Side-chain edits in an antibody Fv modelled against an archaeal DUF7352 domain-containing protein

The starting design is an antibody Fv that sits across strands and loops of the target, an archaeal DUF7352 domain-containing protein (possibly just one domain of it). All structures, and all reported gains, losses and neutral effects, are computed rather than measured.

Target: MPQKIWKYPINTQDVNFVLEIPEGAKPLYFEVQRGVPTLWVLVNPKHKFEKRYFRIVGTGDIIEEDNLNYIGTIQLADGDLIFHLFECLRD

Starting design: VH: QVQLVESGGGVVQPGGSLRLSCAASGFTFSDYYMHWVRQVPGKGLEWVAIIRGGGSNNYYADSVQGRFTISRDNSKKTLFLRMNSLRAEDTAVYYCAKQIPLSLAFDYWGQGTLVTVSS VL: DIQMTQSPSTLSASVGDRVTITCRASQGIYLYLAWYQQKPGKAPKLLIYKANTLQSGVPSRFSGSGSGTEFTLTITSLQPEDFATYYCQQIKSRFTFGQGTKVEIK

This is the structural model for those sequences.
Amino acid sequence: MPQKIWKYPINTQDVNFVLEIPEGAKPLYFEVQRGVPTLWVLVNPKHKFEKRYFRIVGTGDIIEEDNLNYIGTIQLADGDLIFHLFECLRD
Amino acid sequence: QVQLVESGGGVVQPGGSLRLSCAASGFTFSDYYMHWVRQVPGKGLEWVAIIRGGGSNNYYADSVQGRFTISRDNSKKTLFLRMNSLRAEDTAVYYCAKQIPLSLAFDYWGQGTLVTVSS
Amino acid sequence: DIQMTQSPSTLSASVGDRVTITCRASQGIYLYLAWYQQKPGKAPKLLIYKANTLQSGVPSRFSGSGSGTEFTLTITSLQPEDFATYYCQQIKSRFTFGQGTKVEIK
Repeated sequence: MPQKIWKYPINTQDVNFVLEIPEGAKPLYFEVQRGVPTLWVLVNPKHKFEKRYFRIVGTGDIIEEDNLNYIGTIQLADGDLIFHLFECLRD
Repeated sequence: QVQLVESGGGVVQPGGSLRLSCAASGFTFSDYYMHWVRQVPGKGLEWVAIIRGGGSNNYYADSVQGRFTISRDNSKKTLFLRMNSLRAEDTAVYYCAKQIPLSLAFDYWGQGTLVTVSS
Repeated sequence: DIQMTQSPSTLSASVGDRVTITCRASQGIYLYLAWYQQKPGKAPKLLIYKANTLQSGVPSRFSGSGSGTEFTLTITSLQPEDFATYYCQQIKSRFTFGQGTKVEIK
């Protein structure tokens, strides 16, 4: 079956957040699109939805988790604020 | 519940120094950027300083650069503003504020602490 | 620096009125704009972020619109608790507030 690329504008008030995306989806890229932090995901649209868990980390912050998979980095506020997106890989 | 409580305000002479504190609770303090914002009584809001969760990469408004130092103690969940060489125009209510990740707005504010700089 | 100009500075209105407040940025800020409400003796309270996203717990009579350089806060049916001062804030480049709009009872 053909796959598609879907985009998910990230609107969260917490450094940990959840997306419901098709099972087996692969995060591809994290970028600011016209001022909006956005995640692009390779999906099979026919797969059932599952919960995937994500973590936002600022440069220089301490990471104590050992189950994080890096996705991408964006710059906001003209480069003064830099954020890294990880997926929390599950047990 | 997220709660921010400022303290350390008071009356001080020009050229004096003061340290403000902001006690945080109800969220993982070290994960969030924190700010100081001030307001001259009866006037508008002025952003003062930002500090990153790990305590580095601090930025200041031009009006306070070189005189004020923002810092944090993550183990005590406390934000600080050390103010040196105070001037009359530094007279204001000082608020601490928590930043939303990525959207950068300030979702929670303390009730403020008044600093008065007068002879 | 990005300058923020609010209009009007003061607005008189009655309960039930539709109120519109405008904020103009000196240069484009995409959707990096927030609106705050402040009552006398109280800290500011976030109403809207990303120009049009309503903060949790804020009544739906509040709405935001605009992008780029012109932004609007609208209250569709003014309530007694809405008499306050409203500030916009740009967060595209540092953090600049507008000068405020005081909404007073007519």

Numbering is sequential along each chain. H: and L: mark the binder's heavy and light chains, and unprefixed residues belong to the target.

CDR-H3 lies against a nonpolar patch formed by I10, P37, I56, L76, L81 and F83. Both chains meet the loop from N11 to V15. CDR-H2 reaches T59 and D61, CDR-L1 rests on R34 and G35, and CDR-L3 forms salt bridges with D78 and D80.

1. In this model, H:Y59M/H:L102Q appears to leave the binder far worse at binding the target. H:Y59 in CDR-H2 originally leans on D80, and H:L102 in CDR-H3 fits among I10, P37, I56, L76 and F83. The variant cannot be placed reliably, so its contacts are unknown. A polar amide in that nonpolar patch is a plausible cause, though the edits are not separated.

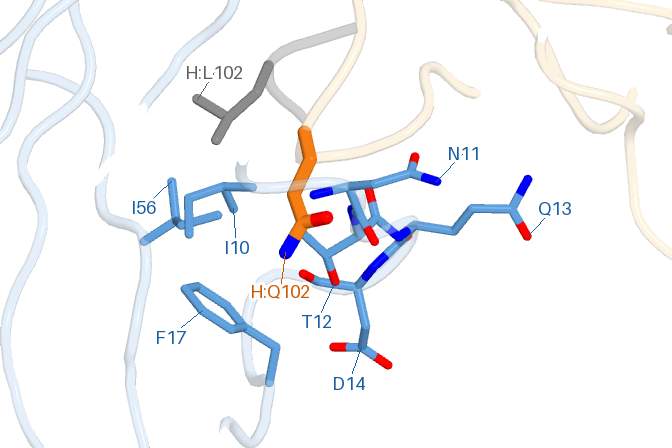
H:L102Q laid onto the earlier design's pose near I10, Q13 and I56, with the old side chain gray, the new one orange and target residues blue. Each close-up shows one of several predicted models, with close polar atoms joined by dashes; the discussion ignores those that don't recur across predictions.

2. In the H:Y59W/L:F95N variant, the binder's predicted hold is essentially unchanged. The larger tryptophan keeps D80 and reaches L81, while H:I50 loses L81, so one contact may simply replace another. L:F95 in CDR-L3 only grazes L81, and asparagine there makes no lasting contact. The starting design stays.

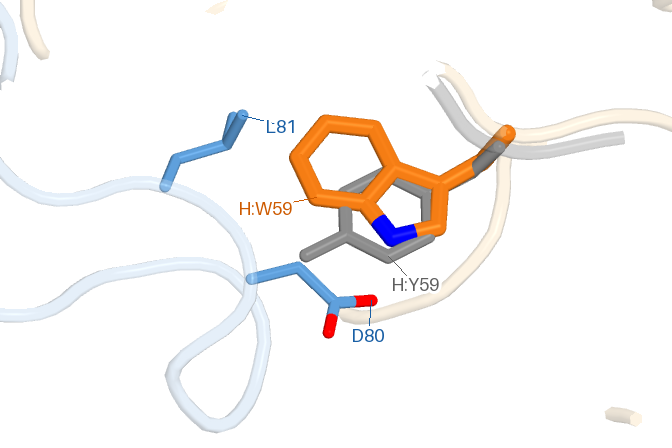
H:Y59W with target residues D80 and L81.

3. H:P101T/L:S93H is predicted to make the binder less potent than the starting design. In CDR-H3, proline lies against Q13, D14 and V15, whereas threonine meets I56 and F83. The CDR-L3 hydrogen bond moves from D78 to D80, and L:Y49 gains one to Q13. Losing proline's rigidity and fit may be costly, but either edit could be responsible.

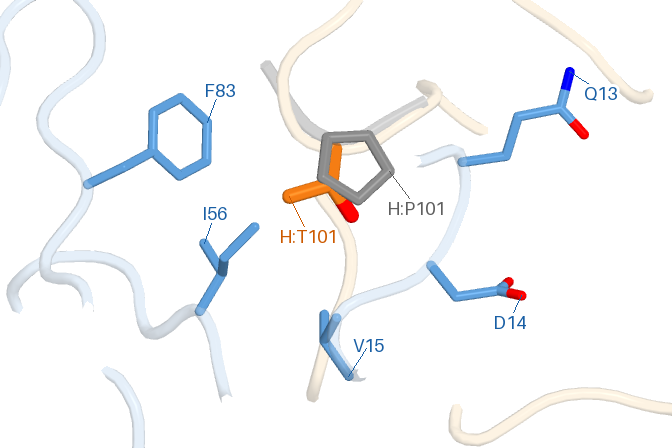
H:P101T with Q13, D14, V15, I56 and F83.

4. With H:G54S/L:K92R, computed binding comes out about equal to that of the starting design. Serine in CDR-H2 keeps the backbone hydrogen bond to D61 and adds a bond to the G60 backbone, without evident benefit. Arginine preserves lysine's salt bridge with D78. Neither edit is kept.

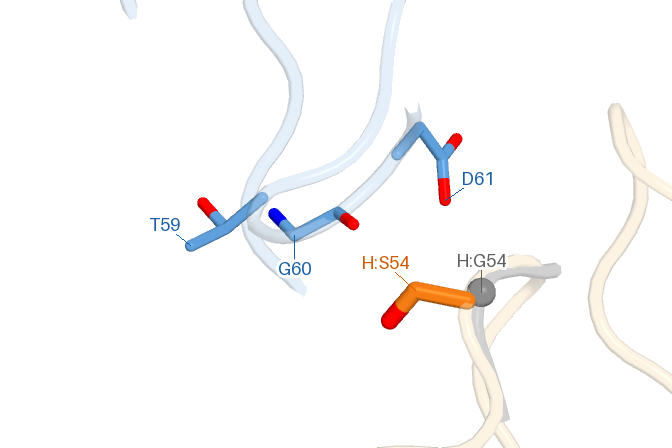
H:G54S with T59, G60 and D61.

5. H:G53A/L:K50R is predicted to bind more tightly than the starting design. Arginine in CDR-L2 keeps lysine's contacts with N11, adds a hydrogen bond to the I10 backbone and lies against V36. Its broad guanidinium group offers more hydrogen-bond donors, which may suit this site. H:A53, like the glycine, only brushes D61. Elsewhere, L:K92 gains a backbone bond with D78 and H:L104 loses F83. The contacts point toward arginine, though it is not tested alone. Both edits are carried forward.

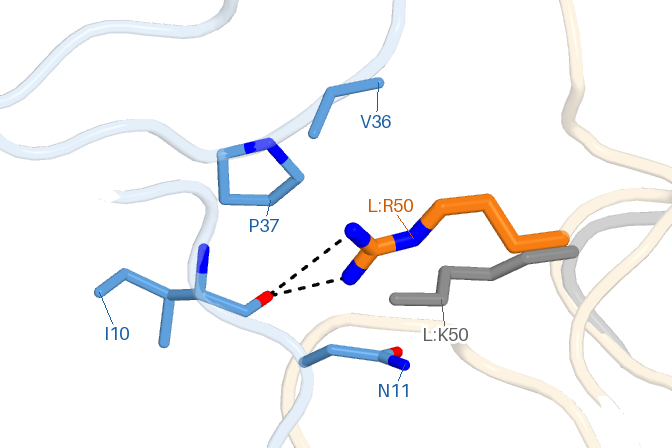
L:K50R with I10, N11, V36 and P37.

6. The H:D107N variant's affinity is estimated to be higher than that of the best design so far. Aspartate at this CDR-H3 position has no stable target contact, whereas asparagine hydrogen-bonds to Q13. The amide is similar in size but uncharged and able to donate a hydrogen bond, which probably explains the gain. The edit is kept.

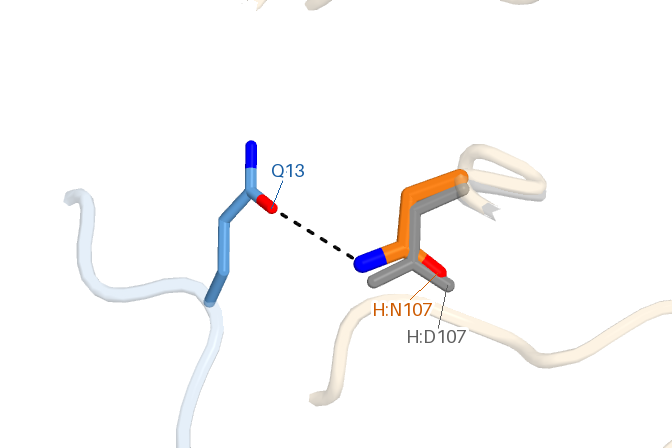
H:D107N with Q13.

7. In the model, H:L104N leaves the binder far worse at binding. This CDR-H3 leucine covers L76 and L81, but asparagine reaches only L81. Also lost are the H:I50 contact with L81 and the bonds from H:Y59 and L:K92 to the D80 and D78 backbones. This single edit suggests that nonpolar packing here also supports the neighbouring contacts.

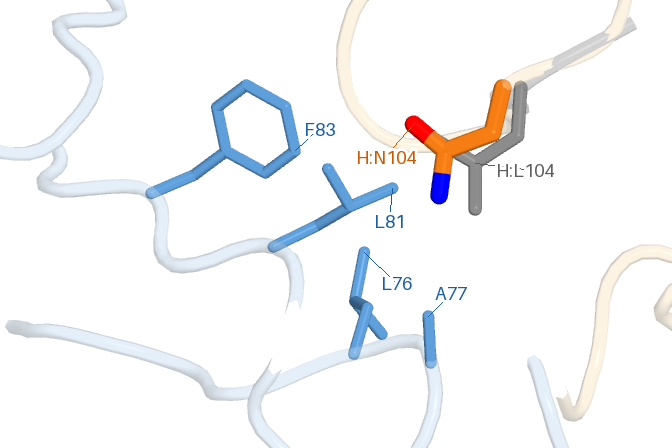
H:L104N with L76, A77, L81 and F83.

8. In the L:Y49P variant, the predicted hold on the target is about the same. The framework tyrosine hydrogen-bonds to Q13, while proline makes no persistent contact, and L:R50 stops packing against N11. The tyrosine's bond seems dispensable, perhaps because other residues also engage Q13. The edit is not kept.

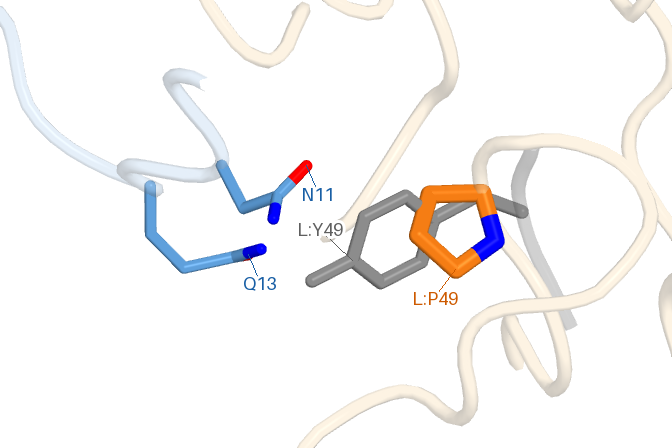
L:Y49P with N11 and Q13.

9. H:Y59E/L:K92Y is expected to render the binder less potent than the best design so far. Glutamate replaces tyrosine's packing and hydrogen bond at D80 with a nearby like charge. L:Y92 keeps the backbone bond with D78 but cannot form the salt bridge. The L:S93 bond to D78 and the L:R94 bridge to D80 also disappear, although H:P101 gains I56. Both edits make the binder more negative beside an acidic loop, a likely reason for the loss.

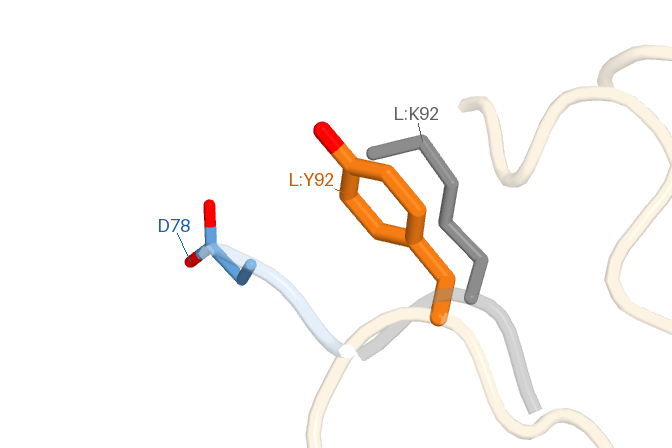
L:K92Y with D78.

10. With H:Y32R/H:Y33N/H:L102H, predicted binding comes out far weaker than for the best design so far. In CDR-H1, H:Y32 ordinarily packs and hydrogen-bonds at D14 and V15, and H:Y33 covers L81 and F83. H:L102 contacts I10, P37, I56 and F83. No dependable binding arrangement emerges for the variant. More polar side chains facing the nonpolar patch may be the cause, but no edit can be singled out.

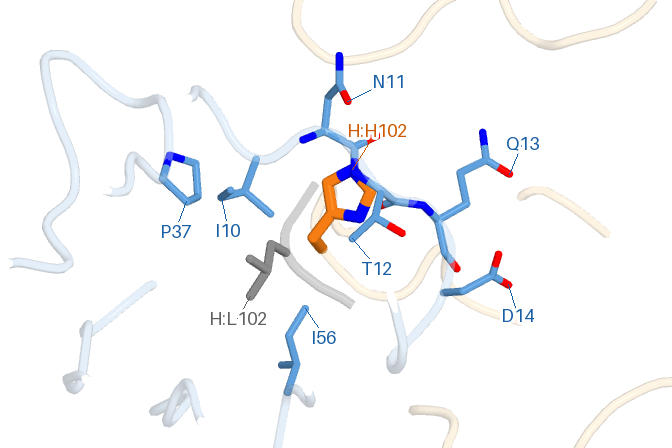
H:L102H laid onto the earlier design's pose near I10, P37 and I56.

11. H:A53I/H:L102G is modelled as binding far more loosely than the best design so far. Glycine gives up leucine's packing and scarcely reaches P37 and L76, presumably leaving the patch unfilled. The bulkier H:I53 presses against D61, and H:G54 loses its backbone bond to that residue. Both changes may contribute.

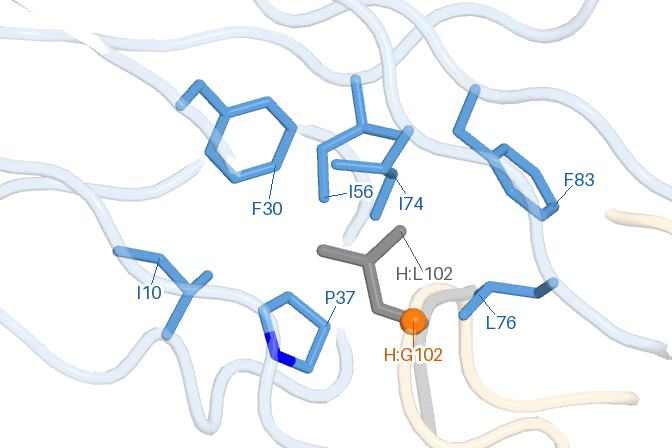
H:L102G with I10, P37, I56, L76 and F83.

12. The H:G54E variant's affinity is estimated to be close to that of the best design so far. Glutamate trades the backbone bond to D61 for packing against G60 and D61, and H:Y32 loses its bond to D14. Even an acid beside D61 is tolerated, suggesting a permissive position. Glycine stays.

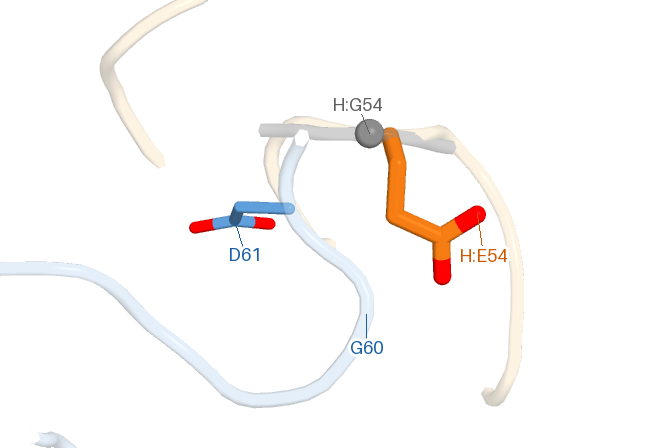
H:G54E with G60 and D61.

13. In this model, L:Y32S leaves the binder no better or worse at binding. The CDR-L1 tyrosine rests on G35 and L76, whereas serine hardly reaches G35, and L:R50 loses its packing against N11. The contacts do not explain why these losses cost so little. The edit is not kept.

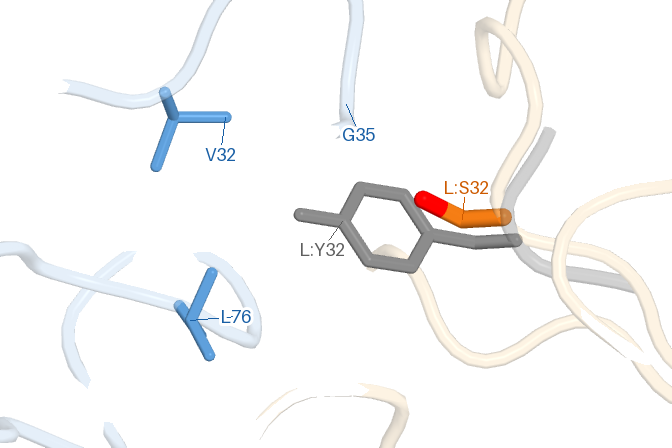
L:Y32S with V32, G35 and L76.

14. In the H:L102A/L:R94G variant, the predicted hold is weaker. Alanine retains P37 but loses I10, I56 and F83, and glycine in CDR-L3 removes the salt bridge with D80. H:P101 also loses D14, while L:Y49 gains a bond to the N11 backbone. A methyl group is probably too small for the patch, although the missing charge could also account for the decline.

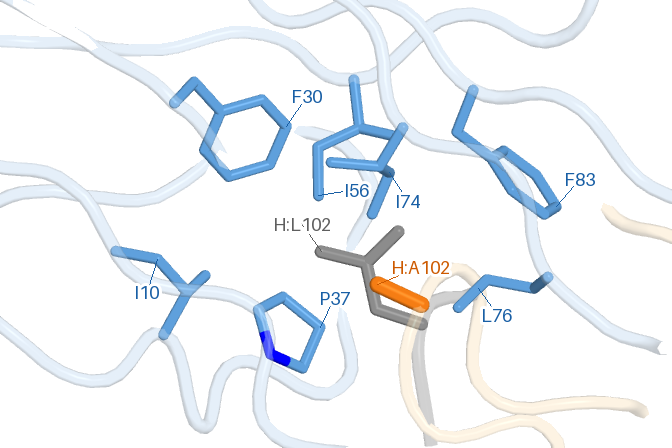
H:L102A with I10, P37, I56 and F83.

15. H:D31L/H:R52S/L:Y32W is predicted to make the binder more potent than the best design so far. Leucine in CDR-H1 stays against nonpolar V15 but gives up the salt bridge with R55. Serine in CDR-H2 drops arginine's bond, by now to the D80 backbone, and only skims D61, while H:N57 gains a bond to the T59 backbone. Tryptophan keeps G35 and L76 and extends to P37. Better nonpolar coverage may outweigh the lost polar contacts, but no edit is isolated. All three are carried forward.

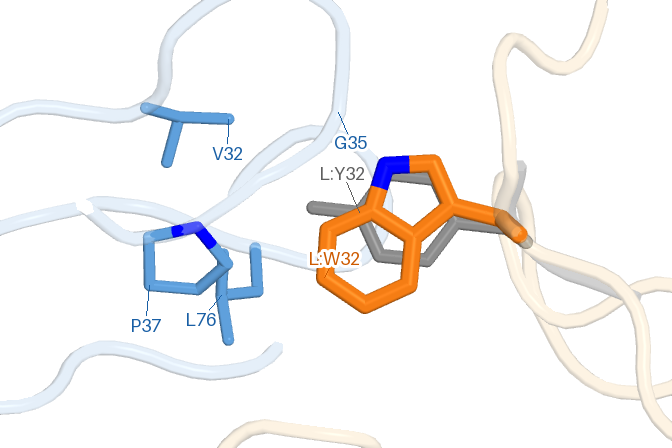
L:Y32W with V32, G35, P37 and L76.

16. With L:K92R alone, computed binding comes out about equal to that of the best design so far. Either basic side chain forms the salt bridge with D78, so the charge seems to matter more than its shape. Lysine stays.

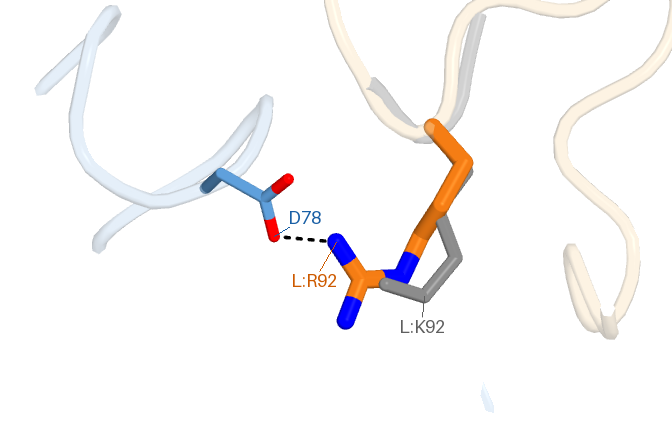
L:K92R with D78.

17. H:Y32N is predicted to be roughly indistinguishable from the best design so far. Asparagine loses tyrosine's packing against D14 and V15 and its bond to the V15 backbone. H:L104 regains F83, which may compensate, or the tyrosine may contribute little. The edit is not kept.

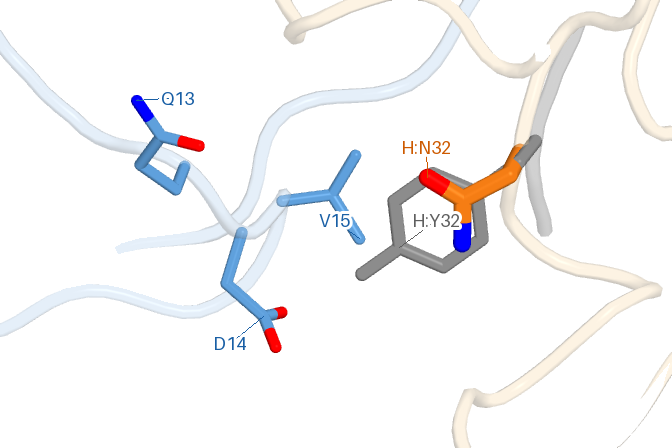
H:Y32N with Q13, D14 and V15.

The best design overall is variant 15, carrying H:D31L/H:R52S/H:G53A/H:D107N/L:Y32W/L:K50R. It is predicted to bind far better than the start, and its interface is modelled with confidence.

Final design: VH: QVQLVESGGGVVQPGGSLRLSCAASGFTFSLYYMHWVRQVPGKGLEWVAIISAGGSNNYYADSVQGRFTISRDNSKKTLFLRMNSLRAEDTAVYYCAKQIPLSLAFNYWGQGTLVTVSS VL: DIQMTQSPSTLSASVGDRVTITCRASQGIYLWLAWYQQKPGKAPKLLIYRANTLQSGVPSRFSGSGSGTEFTLTITSLQPEDFATYYCQQIKSRFTFGQGTKVEIK

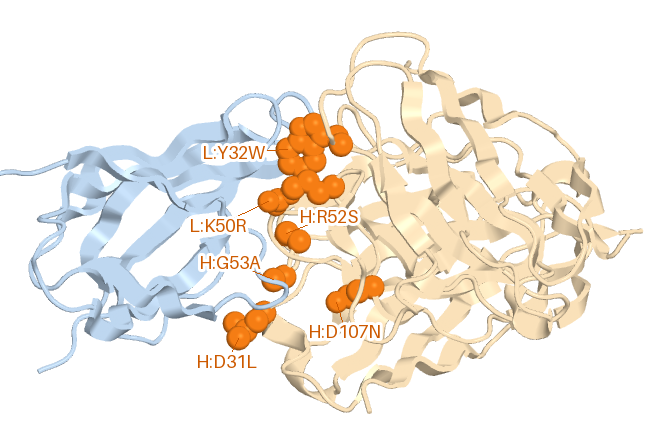
The whole final complex, with the target pale blue, the binder pale orange and side chains that differ from the start as orange spheres.

The predictions favor a nonpolar core, with H:L102 against I10, P37, I56 and F83, and H:L104 against L76 and L81. The evidence is direct for H:L104. Every variant with a smaller or more polar residue at H:102 fares worse, though each carries other edits. H:Y33 and H:P101 also seem worth retaining, on weaker evidence.

Around that core, the predictions favor an amide at H:107 for Q13, lysine or arginine at L:92 for D78, and arginine at L:94 for D80. L:R50 near I10, L:W32 over P37 and H:L31 on V15 belong to favorable combinations whose individual contributions are unresolved. H:54, L:49, H:32 and L:32 tolerate the single edits tried. The models argue against thinning the core or making it polar, adding negative charge beside D80, and removing the positive charges that face D78 and D80.